Client: My target is the DUF7222 domain-containing protein from Ashivirus, possibly just one domain of it, and my binder is an 80-residue minibinder.

Target sequence: MTDLYNALCDRFDDMDEIKDVAEYGCAAGVSGFIYSTELAEFFDKHEEEIEDELDALGYRFQDLVDTDEFYTMQEIKEKAVWVIVETFCHNKVDAAYDAA

Starting design: MVEIEIIYEDEEKIEYIVRVYDENGEADEFLVILRKDSDSYKEIEVKRIRGPAGLSLRSLEKILDFLKENPRPKPYVNLN

Computed backbone of the complex, before any changes:
Amino acid sequence: MTDLYNALCDRFDDMDEIKDVAEYGCAAGVSGFIYSTELAEFFDKHEEEIEDELDALGYRFQDLVDTDEFYTMQEIKEKAVWVIVETFCHNKVDAAYDAA
Amino acid sequence: MVEIEIIYEDEEKIEYIVRVYDENGEADEFLVILRKDSDSYKEIEVKRIRGPAGLSLRSLEKILDFLKENPRPKPYVNLN
């Protein structure tokens, strides 16, 4: 497992919120982190792993943004991390189901 | 290699077309808006225009940071 995965496990350890993200695409604590001032530091710390995960998922810049909209770099990072976190939450729910 | 063309400037902003070329000569193309704040450049935004979408977020961030520090750059720069 990667440093990114361990960081996600440490930060997102509330199974009820993980399930909410997997089912509804949102949870208050998860949104609170992603749209916080901490996001840029998190992204920069794990930049290579985030880029590798996005590549593995088939997400590139064009897949993160709408073609008729302008974005700041912060907003692009928010979208990138949402993709990573949603994937993490789906995997955690799947792993929990399989273990039951 | 990065090509940077200023296409519009007024008292509030500079607008650029930025082209990032790959080894095959194909380019990702962006519209970039750098907004002026009295005596500094604080806000920069990007809109995707076209391209094969090979650009990493790391490379995009380097380009945007470069423009914030060098708002009137030479037309061709190497940011690798």

How does the design sit?

Consultant: All structures and binding effects here are predicted, not measured. The binder's fourth strand runs along the target's D68 to Y71 loop, with a backbone hydrogen bond from binder V46 to target Y71. Binder L31 and I33, on the third strand, rest against target F70. The binder's first helix sets L57 and L60 against a hydrophobic patch including target F61, M73 and I76, while its R58 and E61 form salt bridges with target E47 and K77, respectively.

Client: What does I33W do?

Consultant: Predicted affinity is about the same. Tryptophan lies against target F70 as isoleucine does, and the larger ring finds no new partner. The starting design remains the running best.

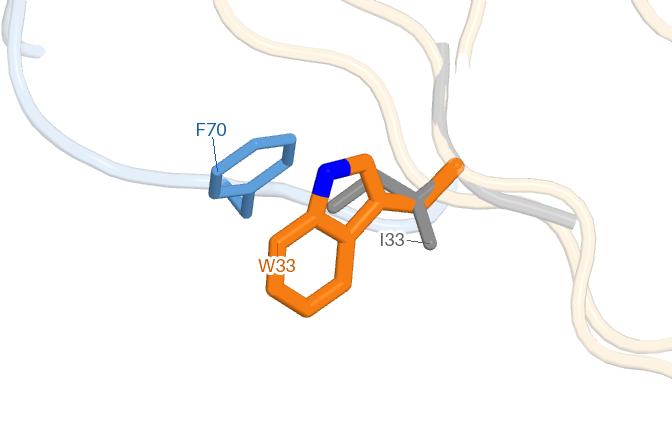
I33W beside target F70, with the old side chain in gray, the new one in orange and target residues in blue. The close-ups each come from a single predicted structure, whose polar contacts are dashed; the text follows the consensus of the predictions, so the two can differ.

Client: What about L31I/E45V/S56V?

Consultant: Together they are predicted to be harmless, though the pose shifts. Binder residue 31 leaves target F70, V45 trades target Y71 for D68, and V56 reaches target F61. The backbone bond to target Y71 passes from binder V46 to I44. The variant is not kept.

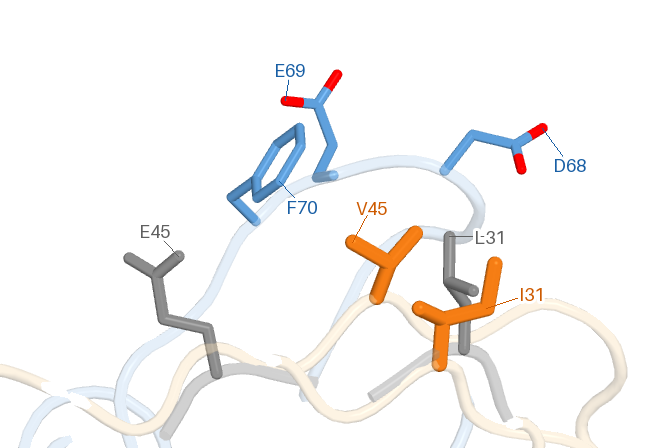
E45V and L31I near target D68, E69 and F70, with the old binder laid onto the new pose.

Client: And E61Q, in the binder's helix?

Consultant: Predicted binding hardly changes. Glutamine escapes the like charges of target D44 and E47 and hydrogen-bonds to E47, but gives up the salt bridge to target K77. These effects may cancel, and the binder keeps E61.

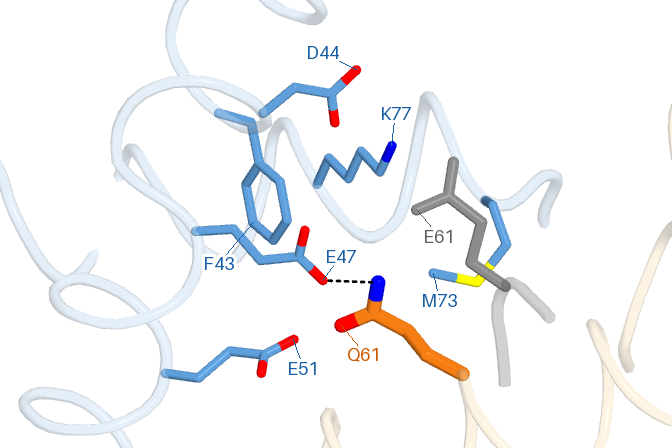
E61Q among target F43, D44, E47, E51, M73 and K77.

Client: How does R58Q fare?

Consultant: It is predicted to be harmless. A hydrogen bond replaces the salt bridge to target E47, and the backbone bond to target E51 survives. The charge seems dispensable here, but R58 stays.

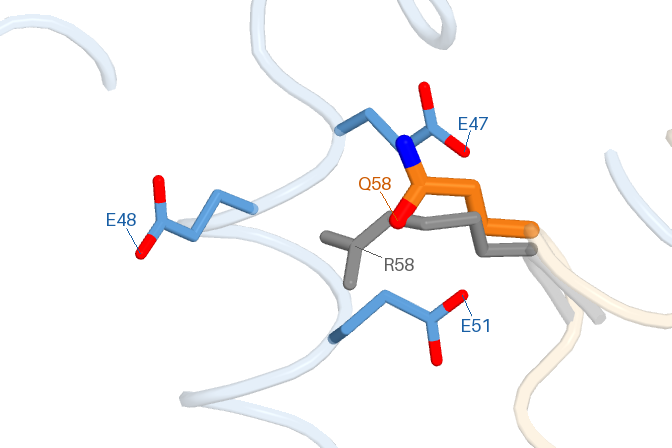
R58Q near target E47, E48 and E51.

Client: I44T, on the fourth strand?

Consultant: There is no predicted gain or loss. Either side chain only grazes target Y71 and T72, so a smaller, polar one probably has little to disturb.

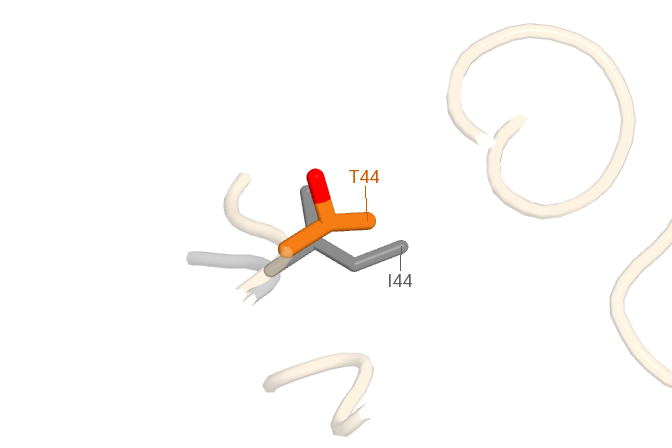
I44T, with no target residue close enough to be drawn.

Client: What happens with V46D/A53S/E61I?

Consultant: Predicted affinity is lower, and the binder has no reliable placement, so its new contacts cannot be read. Aspartate at binder position 46 would put a charge where valine meets target F61, which is plausibly costly, but no mutation can be singled out. The running best is unchanged.

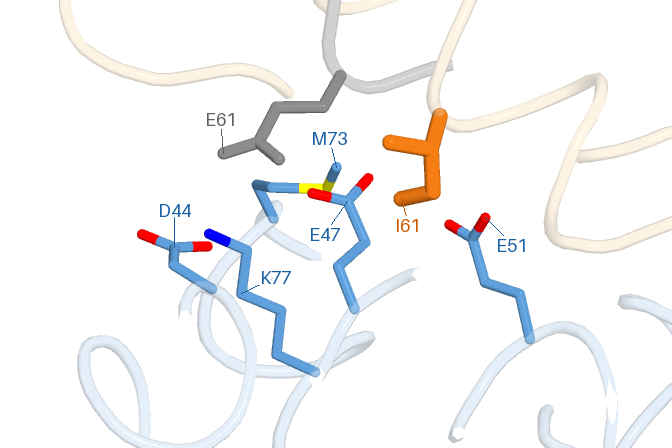
E61I with target D44, E47, E51, M73 and K77.

Client: And L60I?

Consultant: The swap is predicted to be neutral. Isoleucine loses leucine's contact with target M73 but still meets target F61, which appears sufficient. The binder keeps L60.

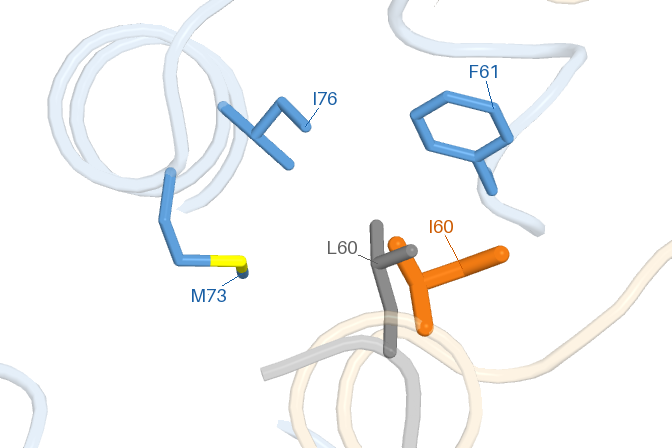
L60I near target F61, M73 and I76.

Client: What does S56E do?

Consultant: Predicted affinity holds steady. This binder loop position only brushes target E51 before and after, perhaps too lightly for the added negative charge to matter.

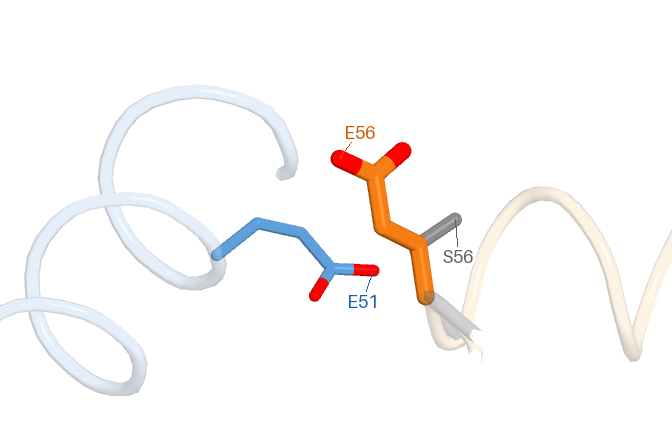
S56E beside target E51.

Client: What about R48L?

Consultant: It is predicted to improve binding, and this variant becomes the running best. On the binder's fourth strand, leucine meets target F61 and Q62 just as arginine does, while binder V46 and L57 lose contact with target F61. Contacts alone do not explain the gain. Arginine has no salt bridge here, so a compact hydrocarbon may suit the aromatic neighbor better than a long, charged chain.

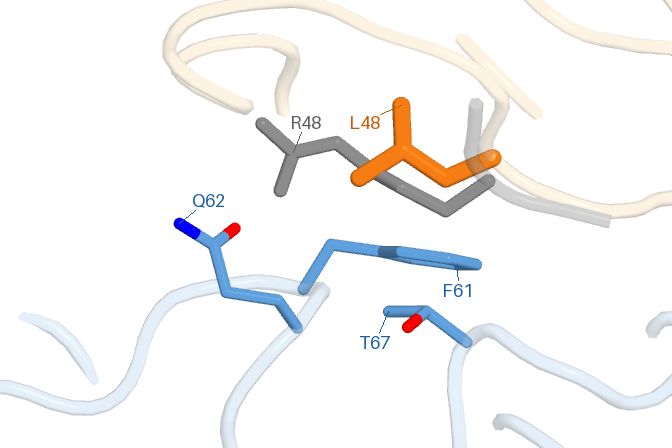
R48L near target F61, Q62 and T67.

Client: And E61M on top of that?

Consultant: Predicted affinity is higher, so the running best now carries R48L/E61M. Methionine keeps the contact with target M73 and adds target F43, shedding both the repulsion from target D44 and the salt bridge to K77. Binder V46 also settles against target F61 and I76. Since glutamine brings no predicted gain in the starting design, the benefit probably comes from hydrophobic contact more than from removing the charge.

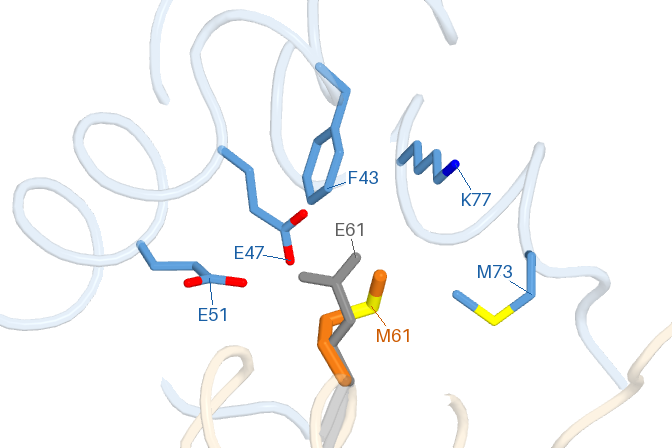
E61M among target F43, E47, E51, M73 and K77, with the old binder laid onto the new pose.

Client: How about K47M?

Consultant: It leaves predicted binding much as it is. Methionine lies along target D68, E69 and F70 just like lysine, suggesting that the positive charge adds little despite its acidic neighbors. K47 stays.

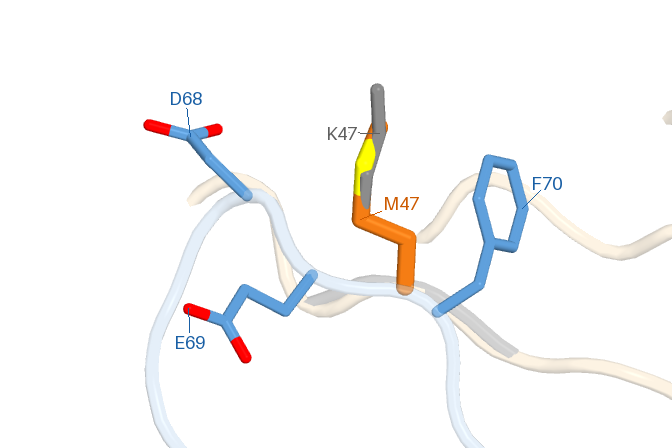
K47M alongside target D68, E69 and F70.

Client: G54Q, in the loop before the binder's helix?

Consultant: That is predicted to impair binding, and it is dropped. Glycine skims target R60 and Q62, and glutamine only R60. Elsewhere, binder L48 leaves target F61, binder R58 loses a salt bridge to target E48, and binder D65 approaches the like-charged target E47. Glycine may allow a backbone shape that seats the strand and helix together.

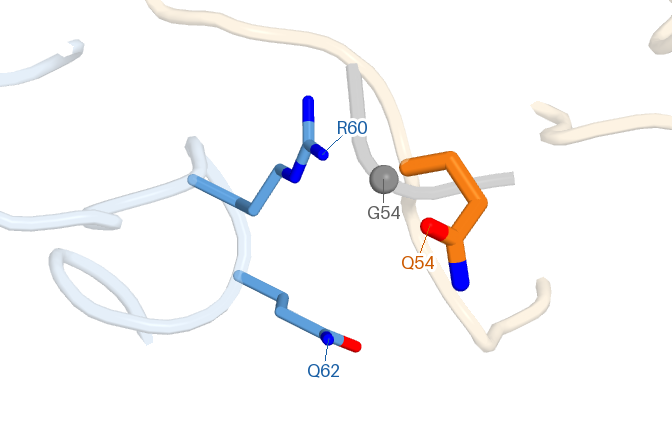
G54Q near target R60 and Q62.

Client: What does K47A do?

Consultant: It is predicted to be harmless, without displacing the running best. Alanine keeps target F70 but no longer reaches D68 or E69. Taken with methionine, this suggests that neither length nor charge matters much at binder position 47.

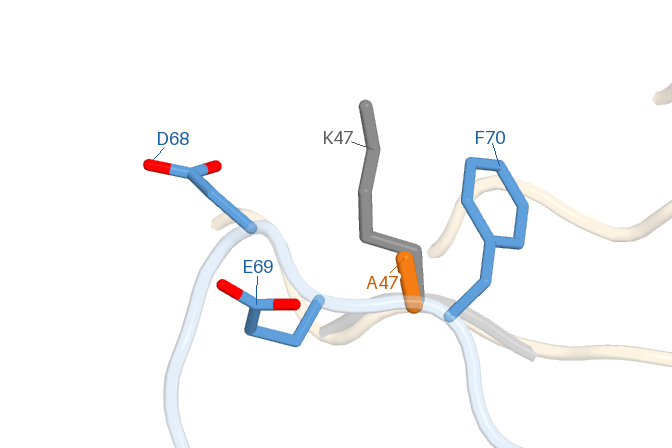
K47A with target D68, E69 and F70.

Client: And M61F?

Consultant: Predicted affinity is similar. The ring keeps target F43 and M73 and reaches I76 and K77, while binder V46 loses target I76. Methionine may already supply what this patch rewards, and it stays.

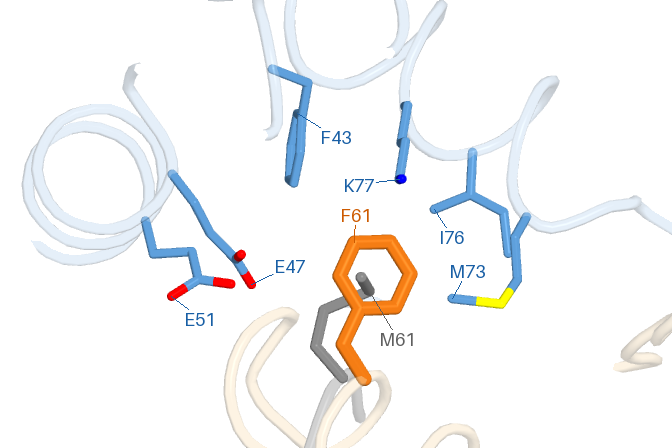
M61F among target F43, E47, E51, M73, I76 and K77.

Client: What about I33L?

Consultant: It makes little predicted difference. Leucine has only a glancing contact with target F70, looser than isoleucine's. With tryptophan also tolerated, the exact shape here seems unimportant, and the binder keeps I33.

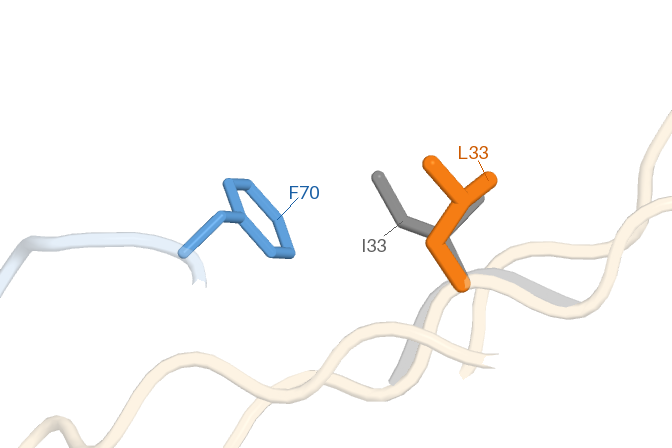
I33L beside target F70.

Client: How does F30L/L31H/G51A fare?

Consultant: The combination gives a predicted gain and becomes the running best. On the binder's third strand, L30 rests against target F61, where phenylalanine has no consistent contact, and H31 takes over leucine's contact with target F70. In the binder's loop, A51 meets target Q62, which glycine only grazes. A closer fit around target F61 and Q62 may be the reason, but no mutation can be credited alone.

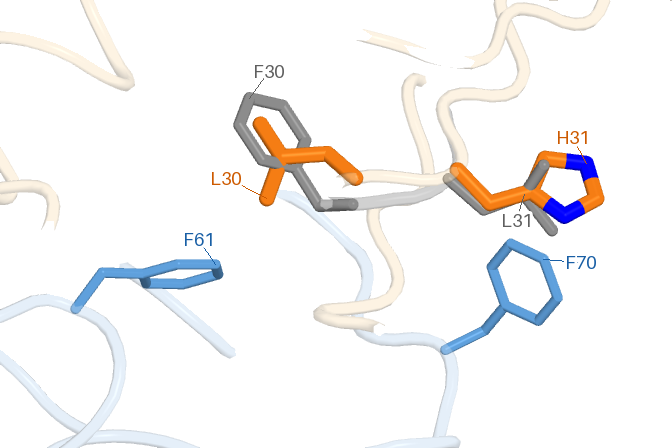
L31H and F30L near target F61 and F70.

Client: And S56T?

Consultant: Predicted binding is essentially unchanged. Threonine, like serine, sits at the fringe of target D55 and F61, so its extra methyl group seems to add little. S56 stays.

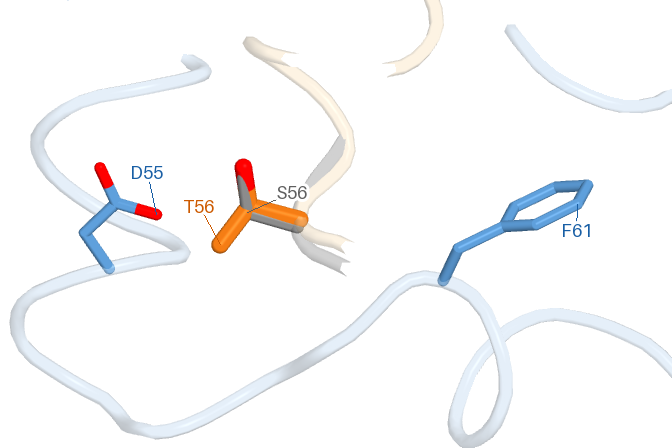
S56T near target D55 and F61.

Client: What does K74P do?

Consultant: It is predicted to be harmless, and is not carried forward. Neither residue makes lasting contact with the target, and this binder loop apparently tolerates proline's rigidity.

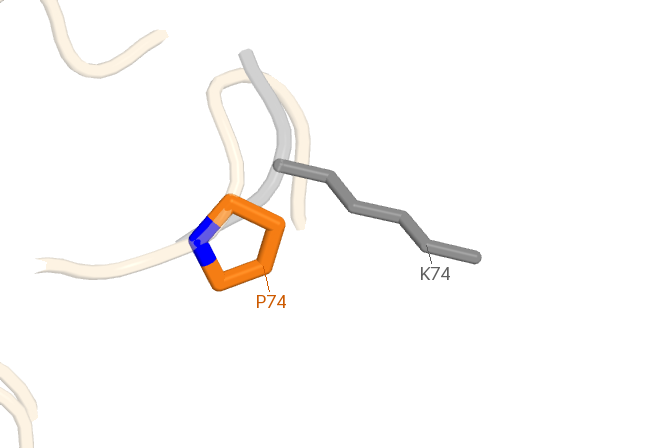
K74P, with no target residue near enough to be drawn.

Client: What about H31K/L57F/M61Q?

Consultant: The result is a predicted loss, so the running best stands. Binder K31 still meets target F70. Binder F57 keeps leucine's contacts with target F43, L54 and L64 and adds E51, I76 and A80. However, binder Q61 only skims target M73, which methionine rests against, and binder V46 loses target I76. The bulky ring may crowd the patch, or glutamine may give back methionine's predicted benefit; this variant cannot separate the causes.

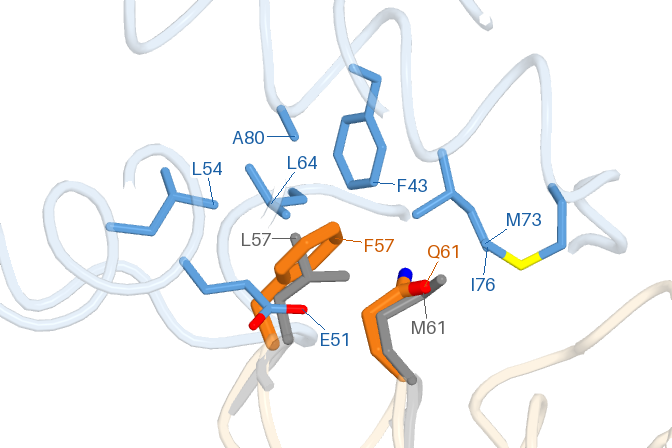
L57F and M61Q among target F43, E51, L54, L64, M73, I76 and A80.

Client: Which design comes out best overall?

Consultant: The one carrying F30L/L31H/R48L/G51A/E61M. Its predicted binding is far better than the starting design's, and its interface is modelled with confidence.

Final design: MVEIEIIYEDEEKIEYIVRVYDENGEADELHVILRKDSDSYKEIEVKLIRAPAGLSLRSLMKILDFLKENPRPKPYVNLN

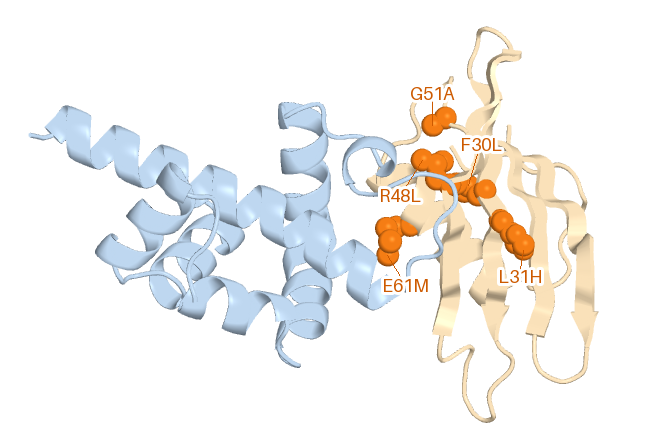
The whole final complex, with the target in pale blue, the binder in pale orange and side chains that differ from the start as orange spheres.

Client: So what does this target want from a binder?

Consultant: The predictions favor hydrophobic side chains over its nonpolar patch, beside a strand held by backbone hydrogen bonds. Binder L30, V46, L48 and L60 surround target F61, binder L57 meets target F43, L54 and L64, and binder M61 and L64 cover target M73. Binder I44, V46, L48 and L55 bond through the backbone to target M73, Y71, D68 and F61, respectively. The clearest preferences are leucine over arginine at binder position 48, and methionine or phenylalanine at 61.

The edges appear more forgiving. Binder positions 31, 33 and 47 meet target F70 with varied side chains. Binder R58 forms salt bridges with target E48, E51, D52 and D55, although glutamine serves about as well in the starting design.

The predictions favor keeping glycine at binder position 54 over glutamine. They also argue against V46D/A53S/E61I and H31K/L57F/M61Q, which suggests, without isolating a cause, avoiding charged or polar groups against the hydrophobic patch. Extra bulk is no sure route either, since larger rings can add contacts without raising predicted affinity.